# Nanobody edits against a Spirochaetales tetratricopeptide repeat protein

The target was a tetratricopeptide repeat protein from Spirochaetales, possibly a single domain of it.

Target sequence: MGDDSTIPKNGFTKTTRAPALTPQQKTALIRKGNEFFNNGKYEEAKRIFLTVKYSDGLIRIGDYYAKKNNALEAIRMYWVAPEPKRVSEMAEKIAGVIRIWMNESKEIQKE

Starting nanobody, numbered sequentially along the chain: EVQLVESGGGVVQPGGSLRLSCVASRIGYIINEAAWYRQTPGNQRDWLATIFENGETDYADSVKGRFTVSRDNAKNTVYLQMNSLRPEDTALYYCRDSDNKYWGQGTLVTVSS

The predicted pose of the binder on its target:
Amino acid sequence: MGDDSTIPKNGFTKTTRAPALTPQQKTALIRKGNEFFNNGKYEEAKRIFLTVKYSDGLIRIGDYYAKKNNALEAIRMYWVAPEPKRVSEMAEKIAGVIRIWMNESKEIQKE
Amino acid sequence: EVQLVESGGGVVQPGGSLRLSCVASRIGYIINEAAWYRQTPGNQRDWLATIFENGETDYADSVKGRFTVSRDNAKNTVYLQMNSLRPEDTALYYCRDSDNKYWGQGTLVTVSS
């Protein structure tokens, strides 16, 4: 194949769509993402899991963020997984904190 | 609309073994990619293992070497073989259809002496 002599006839009109991942390619990426996760490379794992839409991996990333008290990022992961039960659980935790703040504000106003 | 049903939970002594099963409530429904989770009181459900459509498996470090996920395509059933059980394995165990995001109700495993 000559590099200069094989310019495609389709030029700039080539499709830019990426080829669909085969099941083997998807599985390999998921296993790489799990390897990153197990080695503490959570952002690298997250990128892979978002790319291949690996729901179980996104839940694991969400759980990591939840344990670090990063509720916003946890909810984002659970939302795209999707895992609506965990979204509801995080929302309940946030509501509990807000109610505590509201009660503290009422105590201050009494004085 | 599809409910997964786990079974095989129970009480076992430390060092013992249990085999959990997972089937779909709808006859003819195929579970292509499945995962097992467990949950202790006050905690989130933790991922344990996945079996992919192509039969490959992956495991959390906490259970690698002790737990084996498998499937029987003739019975459309996913299994979790749990060996060398420890008291910290006591939990509610869930099956999940990873492709369609269905959960089971869970089956309780208690490991106590």

All structures and binding effects described here were computed, not measured.

## Y59N and R96V

The mutant carrying Y59N in CDR2 and R96V in CDR3 was predicted to bind worse than the starting design. It gave up an aromatic ring and a positive charge, but neither nanobody could be placed reliably on the target, so contacts offered no explanation.

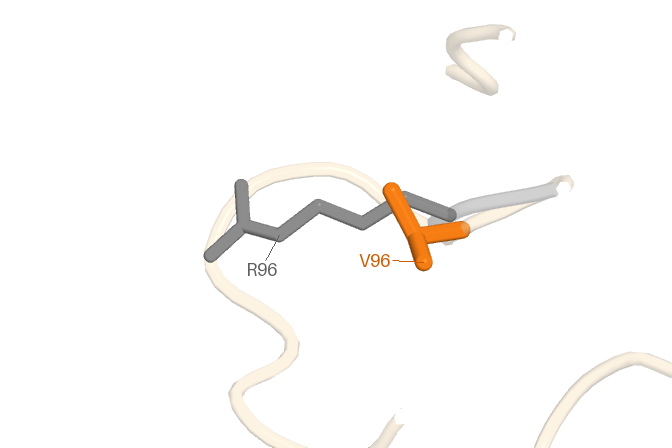
R96V, with the old binder overlaid on the new pose and no target residue near enough to draw; close-ups show old side chains in gray, new ones in orange and target residues in blue. Dashes in these pictures mark polar contacts in a single prediction; the discussion ignores those that don't recur across predictions.

## S98G and K101D

Combining S98G and K101D in CDR3 was expected to hurt binding. These edits removed a hydroxyl and reversed a charge. The binding mode remained uncertain, and the starting design stayed the incumbent.

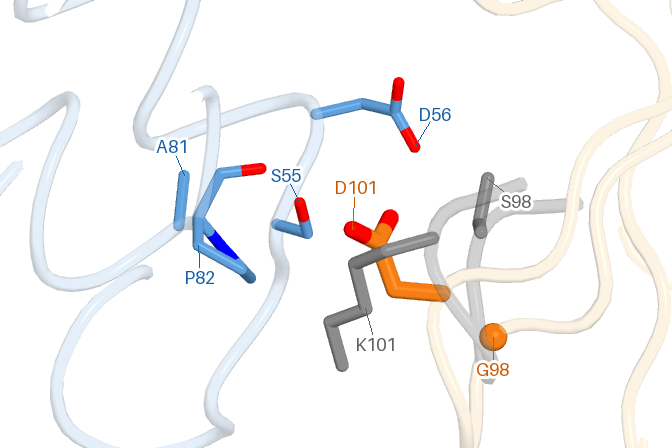
K101D and S98G, with target S55, D56, A81 and P82.

## D58P and S98G

Pairing D58P in CDR2 with S98G gave a predicted loss. Proline restricts a backbone and glycine loosens it, but without a dependable pose I could not tell whether either effect mattered.

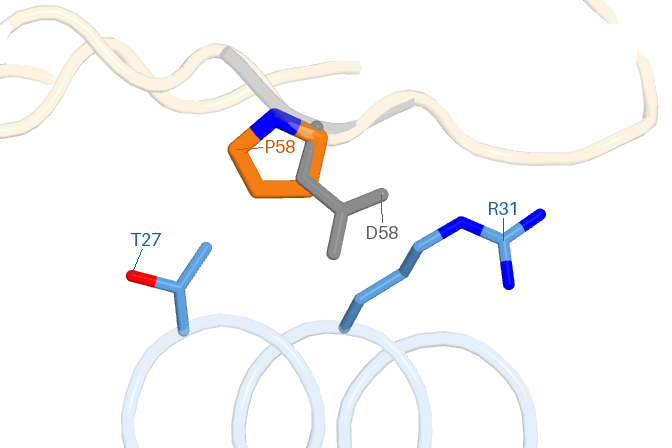
D58P, with the old binder overlaid on the new pose, beside target T27 and R31.

## N32P, E33M and K101G

With N32P and E33M in CDR1 and K101G in CDR3, the nanobody was predicted to bind far better. A well-defined complex emerged, in which binder M33 rested against target I30 and Y54, while binder P32 and G101 made no consistent contact. Methionine plausibly suited that greasy patch better than glutamate, although the other edits could have helped by reshaping their loops. This mutant became the incumbent.

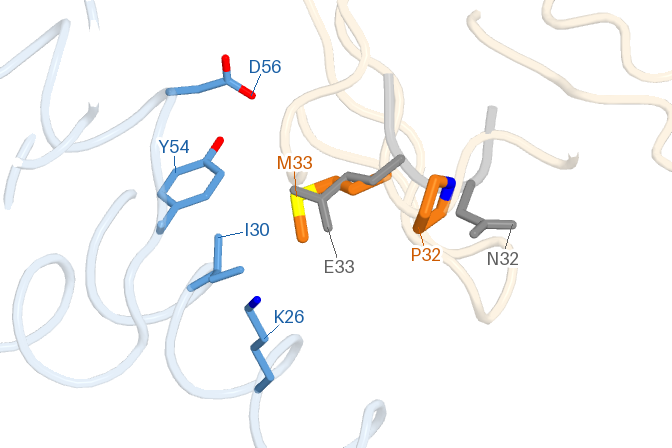
E33M and N32P, with target K26, I30, Y54 and D56.

## I31L and E56I

I31L in CDR1 and E56I in CDR2 were together expected to enhance affinity. Binder residue 31 stayed off the interface. Binder E56 had leaned on target T27, whereas the isoleucine met target P23 and K26, perhaps favoring their nonpolar carbons.

The pose also moved. Binder M33 left target I30 and Y54 for S55, and binder T50 now lay against target Y54 and hydrogen-bonded to target D56. Both edits were carried forward.

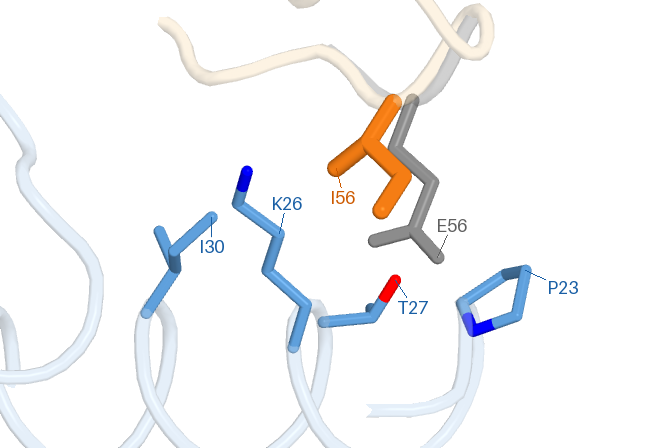
E56I, with the old binder overlaid on the new pose, among target P23, K26, T27 and I30.

## N100R and G101H

A large predicted loss followed the CDR3 edits N100R and G101H. Binder N100 had grazed target P82, but the arginine found no stable partner. H101 replaced glycine's faint contacts with a hydrogen bond to target S55 and packing against P82. As the nanobody shifted, its T50 lost target Y54 and D56, while its R45 gained a salt bridge to target E83. This exchange did not readily explain so large a drop.

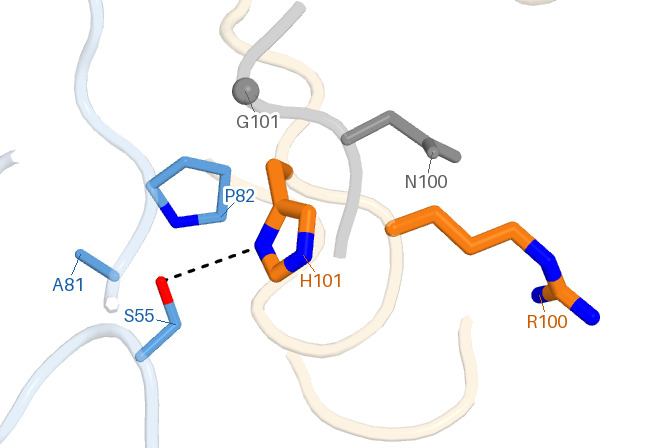
G101H and N100R, with target S55, A81 and P82.

## N54G and S98A

N54G in CDR2 with S98A in CDR3 was predicted to be severely damaging, and the pose became unreliable. In the incumbent, binder N54 only brushed target P23 and K26, whereas binder S98 hydrogen-bonded to target D56 and, through its backbone, to S55. Alanine has no hydroxyl to offer an aspartate, making S98A the likelier culprit.

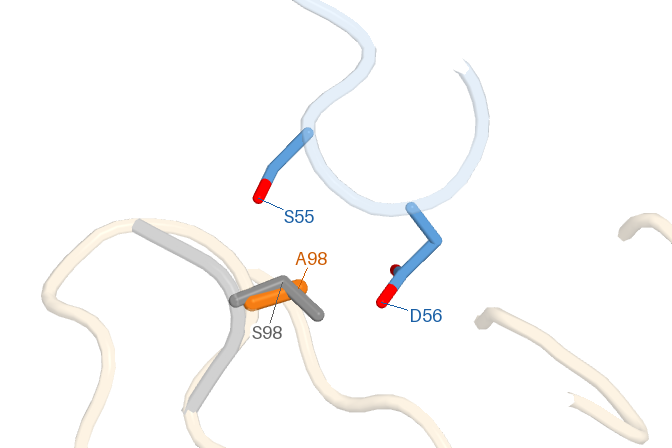
S98A, in an overlay of the two designs, with target S55 and D56.

## D58S and R96S

The D58S and R96S mutant was predicted to bind much worse, and no convincing complex remained. Binder D58 had formed a salt bridge with target R60, hydrogen-bonded to N34 and Y54, and packed against I30 and Y54. Binder R96 had paired with target D56 and hydrogen-bonded to S55 and the P82 backbone. Short, neutral serines probably could not sustain either network.

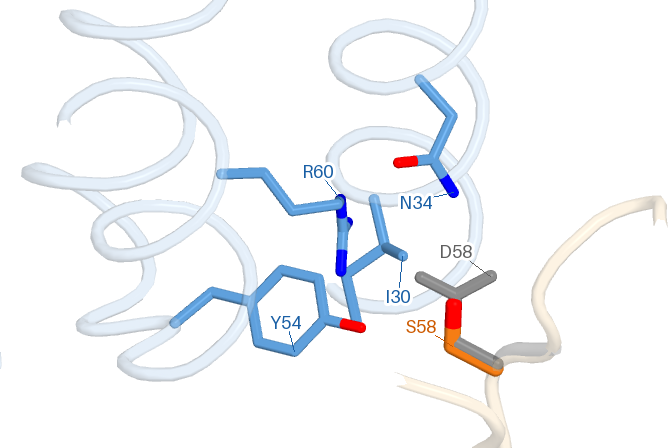
D58S, in an overlay of the two designs, with target I30, N34, Y54 and R60.

## R96H, D99E and N100E

Changing CDR3 with R96H, D99E and N100E was expected to reduce affinity. Binder H96 hydrogen-bonded to target S55 and D56 but lacked arginine's salt bridge. Binder residues 99 and 100, previously just skimming target P82, now formed salt bridges with target K26 and K53, respectively. The pose shifted, and binder W47 came away from target D56 and R60. The new ion pairs apparently did not repay the losses around target D56.

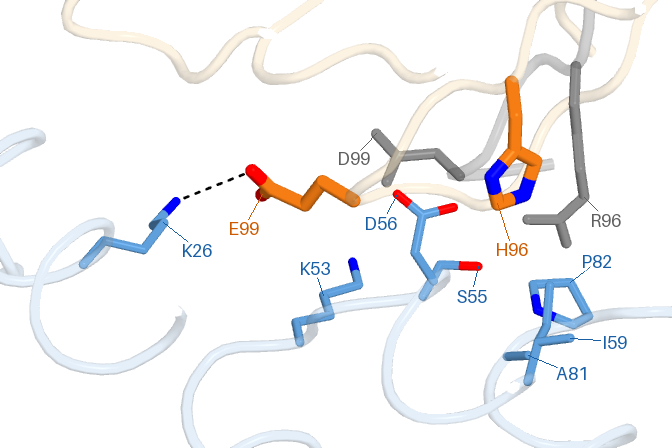
R96H and D99E, with target K26, K53, S55, D56 and P82.

## F52L and R96K

Although chemically conservative, F52L in CDR2 and R96K were expected to hurt binding badly. Binder F52 had covered target K26, I30 and Y54; leucine reached T27 and I30. Binder K96 kept the bonds to target S55 and D56 but missed the P82 backbone, and the shifted pose pulled binder I56 off target P23 and K26. The broad aromatic face, arginine's more versatile guanidinium, or both may have mattered.

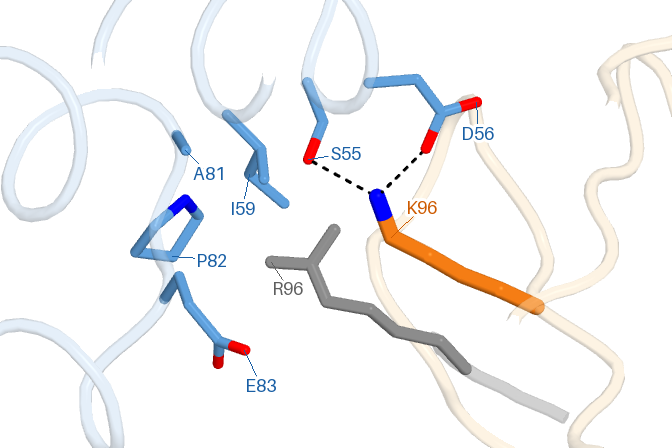
R96K, with target S55, D56, I59, A81, P82 and E83.

## I30R, I56E and G101H

The combination of I30R in CDR1, I56E and G101H was predicted to be tolerated, with essentially no change in binding. Binder residue 30 stayed clear of the target. Binder E56 gave up isoleucine's packing with target P23 and K26 and only grazed T27 and R31, while binder H101 settled against target P82. Loss and gain may have cancelled in the shifted pose. The incumbent was retained.

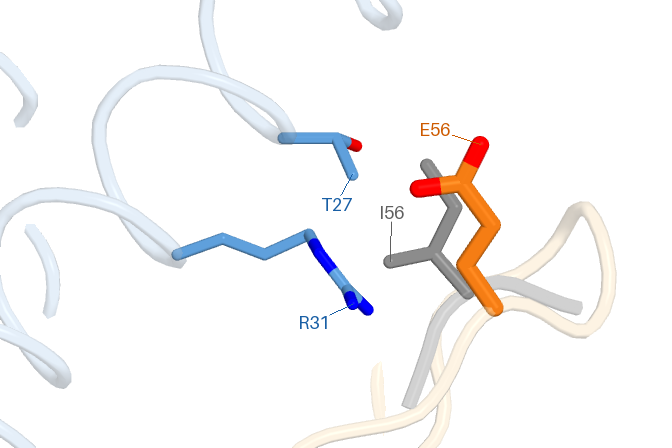
I56E, with the old binder overlaid on the new pose, beside target T27 and R31.

## T50V and G101H

T50V in CDR2 together with G101H produced a predicted gain. Valine could not keep threonine's hydrogen bond to target D56 and made only slight contact with Y54, while binder H101 again lay against target P82. In the adjusted pose, binder M33 returned to target I30 and Y54, binder F52 left target K26 and Y54, and framework Q44 hydrogen-bonded to target E89.

G101H had now accompanied a loss, a draw and a gain, so its value seemed to depend on its partners. This mutant became the incumbent.

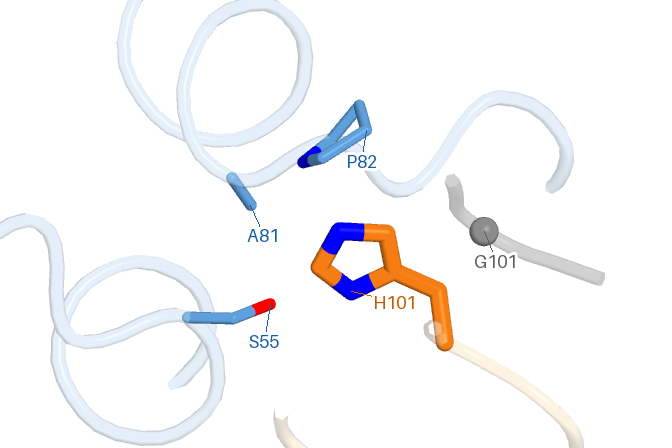
G101H, with target S55, A81 and P82.

## M33E, I56E and H101G

Reverting to earlier residues with M33E, I56E and H101G was predicted to weaken binding. Binder E33 scarcely reached target I30 and Y54, binder E56 kept target T27 but lost isoleucine's contact with R31, and binder G101 let go of target P82. The Q44 bond to target E89 also disappeared. Reduced packing was a reasonable explanation, though it could not be assigned to one edit.

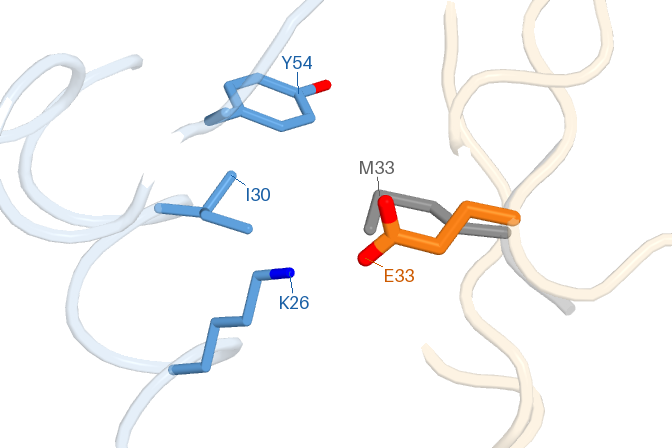
M33E, with target K26, I30 and Y54.

## R96L, S98G and H101F

R96L, S98G and H101F in CDR3 were expected to reduce affinity sharply, and the mutant had no trustworthy placement. Leucine and glycine could not reproduce the incumbent's polar bonds to target S55 and D56, which may have left that acidic site poorly satisfied. Phenylalanine's fit against target P82 could not be judged.

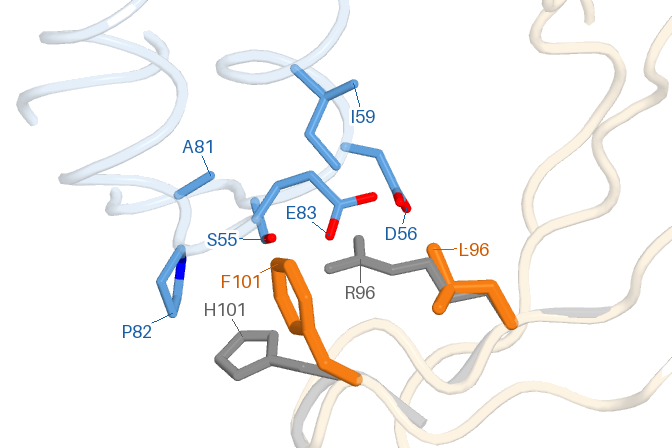
H101F and R96L, in an overlay of the two designs, with target S55, D56, I59 and P82.

## S98T and H101F

S98T with H101F was also predicted to bind far worse, again without a settled pose. Threonine retained a hydroxyl, but its extra methyl might have disturbed the bond to target D56. Alternatively, phenylalanine may have been a poor substitute for the smaller, more polar histidine beside target P82.

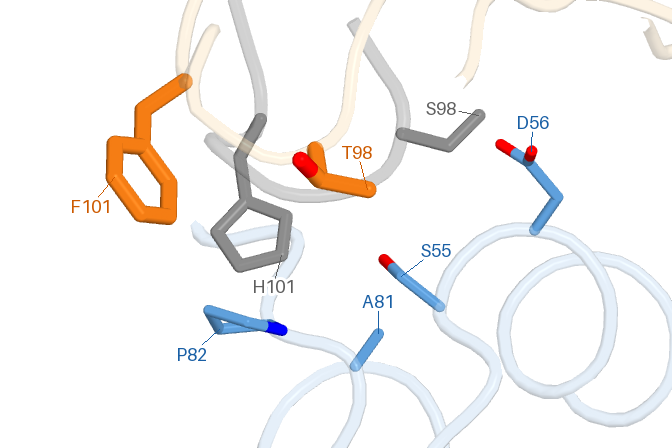
H101F and S98T, in an overlay of the two designs, with target S55, D56, A81 and P82.

## A35V and T57G

For A35V in CDR1 and T57G in CDR2, the predicted loss was large, and the complex became ill-defined. Binder A35 and T57 had made only glancing contacts with target D56 and R31, respectively, too little to explain the result. Crowding by valine or loosening by glycine was conceivable.

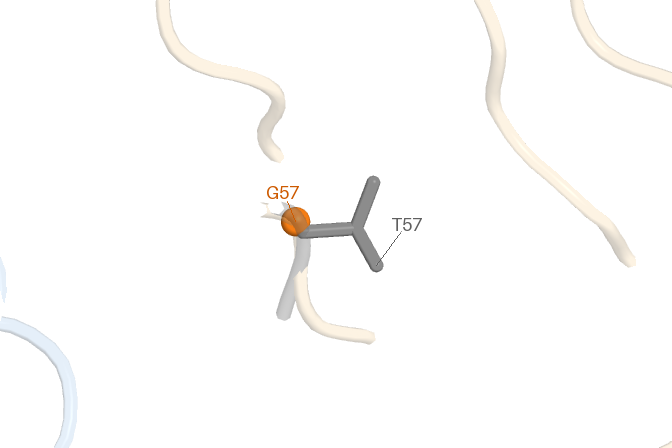
T57G, in an overlay of the two designs, with no target residue near enough to draw.

## What this target wants from a binder

The best design was the T50V and G101H mutant, which differed from the start by I31L, N32P, E33M, T50V, E56I and K101H. It had a confidently modelled interface and was predicted to bind far better than the starting nanobody.

Final sequence: EVQLVESGGGVVQPGGSLRLSCVASRIGYILPMAAWYRQTPGNQRDWLAVIFENGITDYADSVKGRFTVSRDNAKNTVYLQMNSLRPEDTALYYCRDSDNHYWGQGTLVTVSS

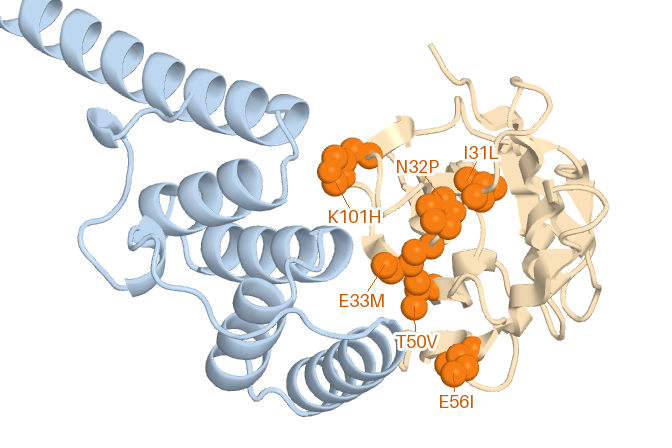
The final complex, with the target in pale blue, the binder in pale orange and side chains that differ from the start as orange spheres.

The predictions favored a polar network around target D56: binder R96 for a salt bridge and a hydrogen bond to neighboring S55, S98 for a small hydroxyl, and framework Y37 for another hydrogen bond. Beside it they favored nonpolar packing, with binder M33 on target I30 and Y54, F52 on T27 and I30, I56 on T27 and R31, and W47 on D56 and R60.

Binder D58 supplied a hydrogen-bond acceptor for target N34, and binder H101 a ring against target P82. Framework Q44 hydrogen-bonded to target R86 and E89, and R45 paired with target E83. Some like charges remained close, with binder R45 near target K85 and R86 and binder D46 near target D63.

The predictions argued against replacing binder R96 or S98, even conservatively, since every such mutant fared worse. They also disfavored losing D58 or F52, returning glutamate to position 33, or putting phenylalanine at 101. Because no edit was tested alone, these preferences remained inferences from combinations.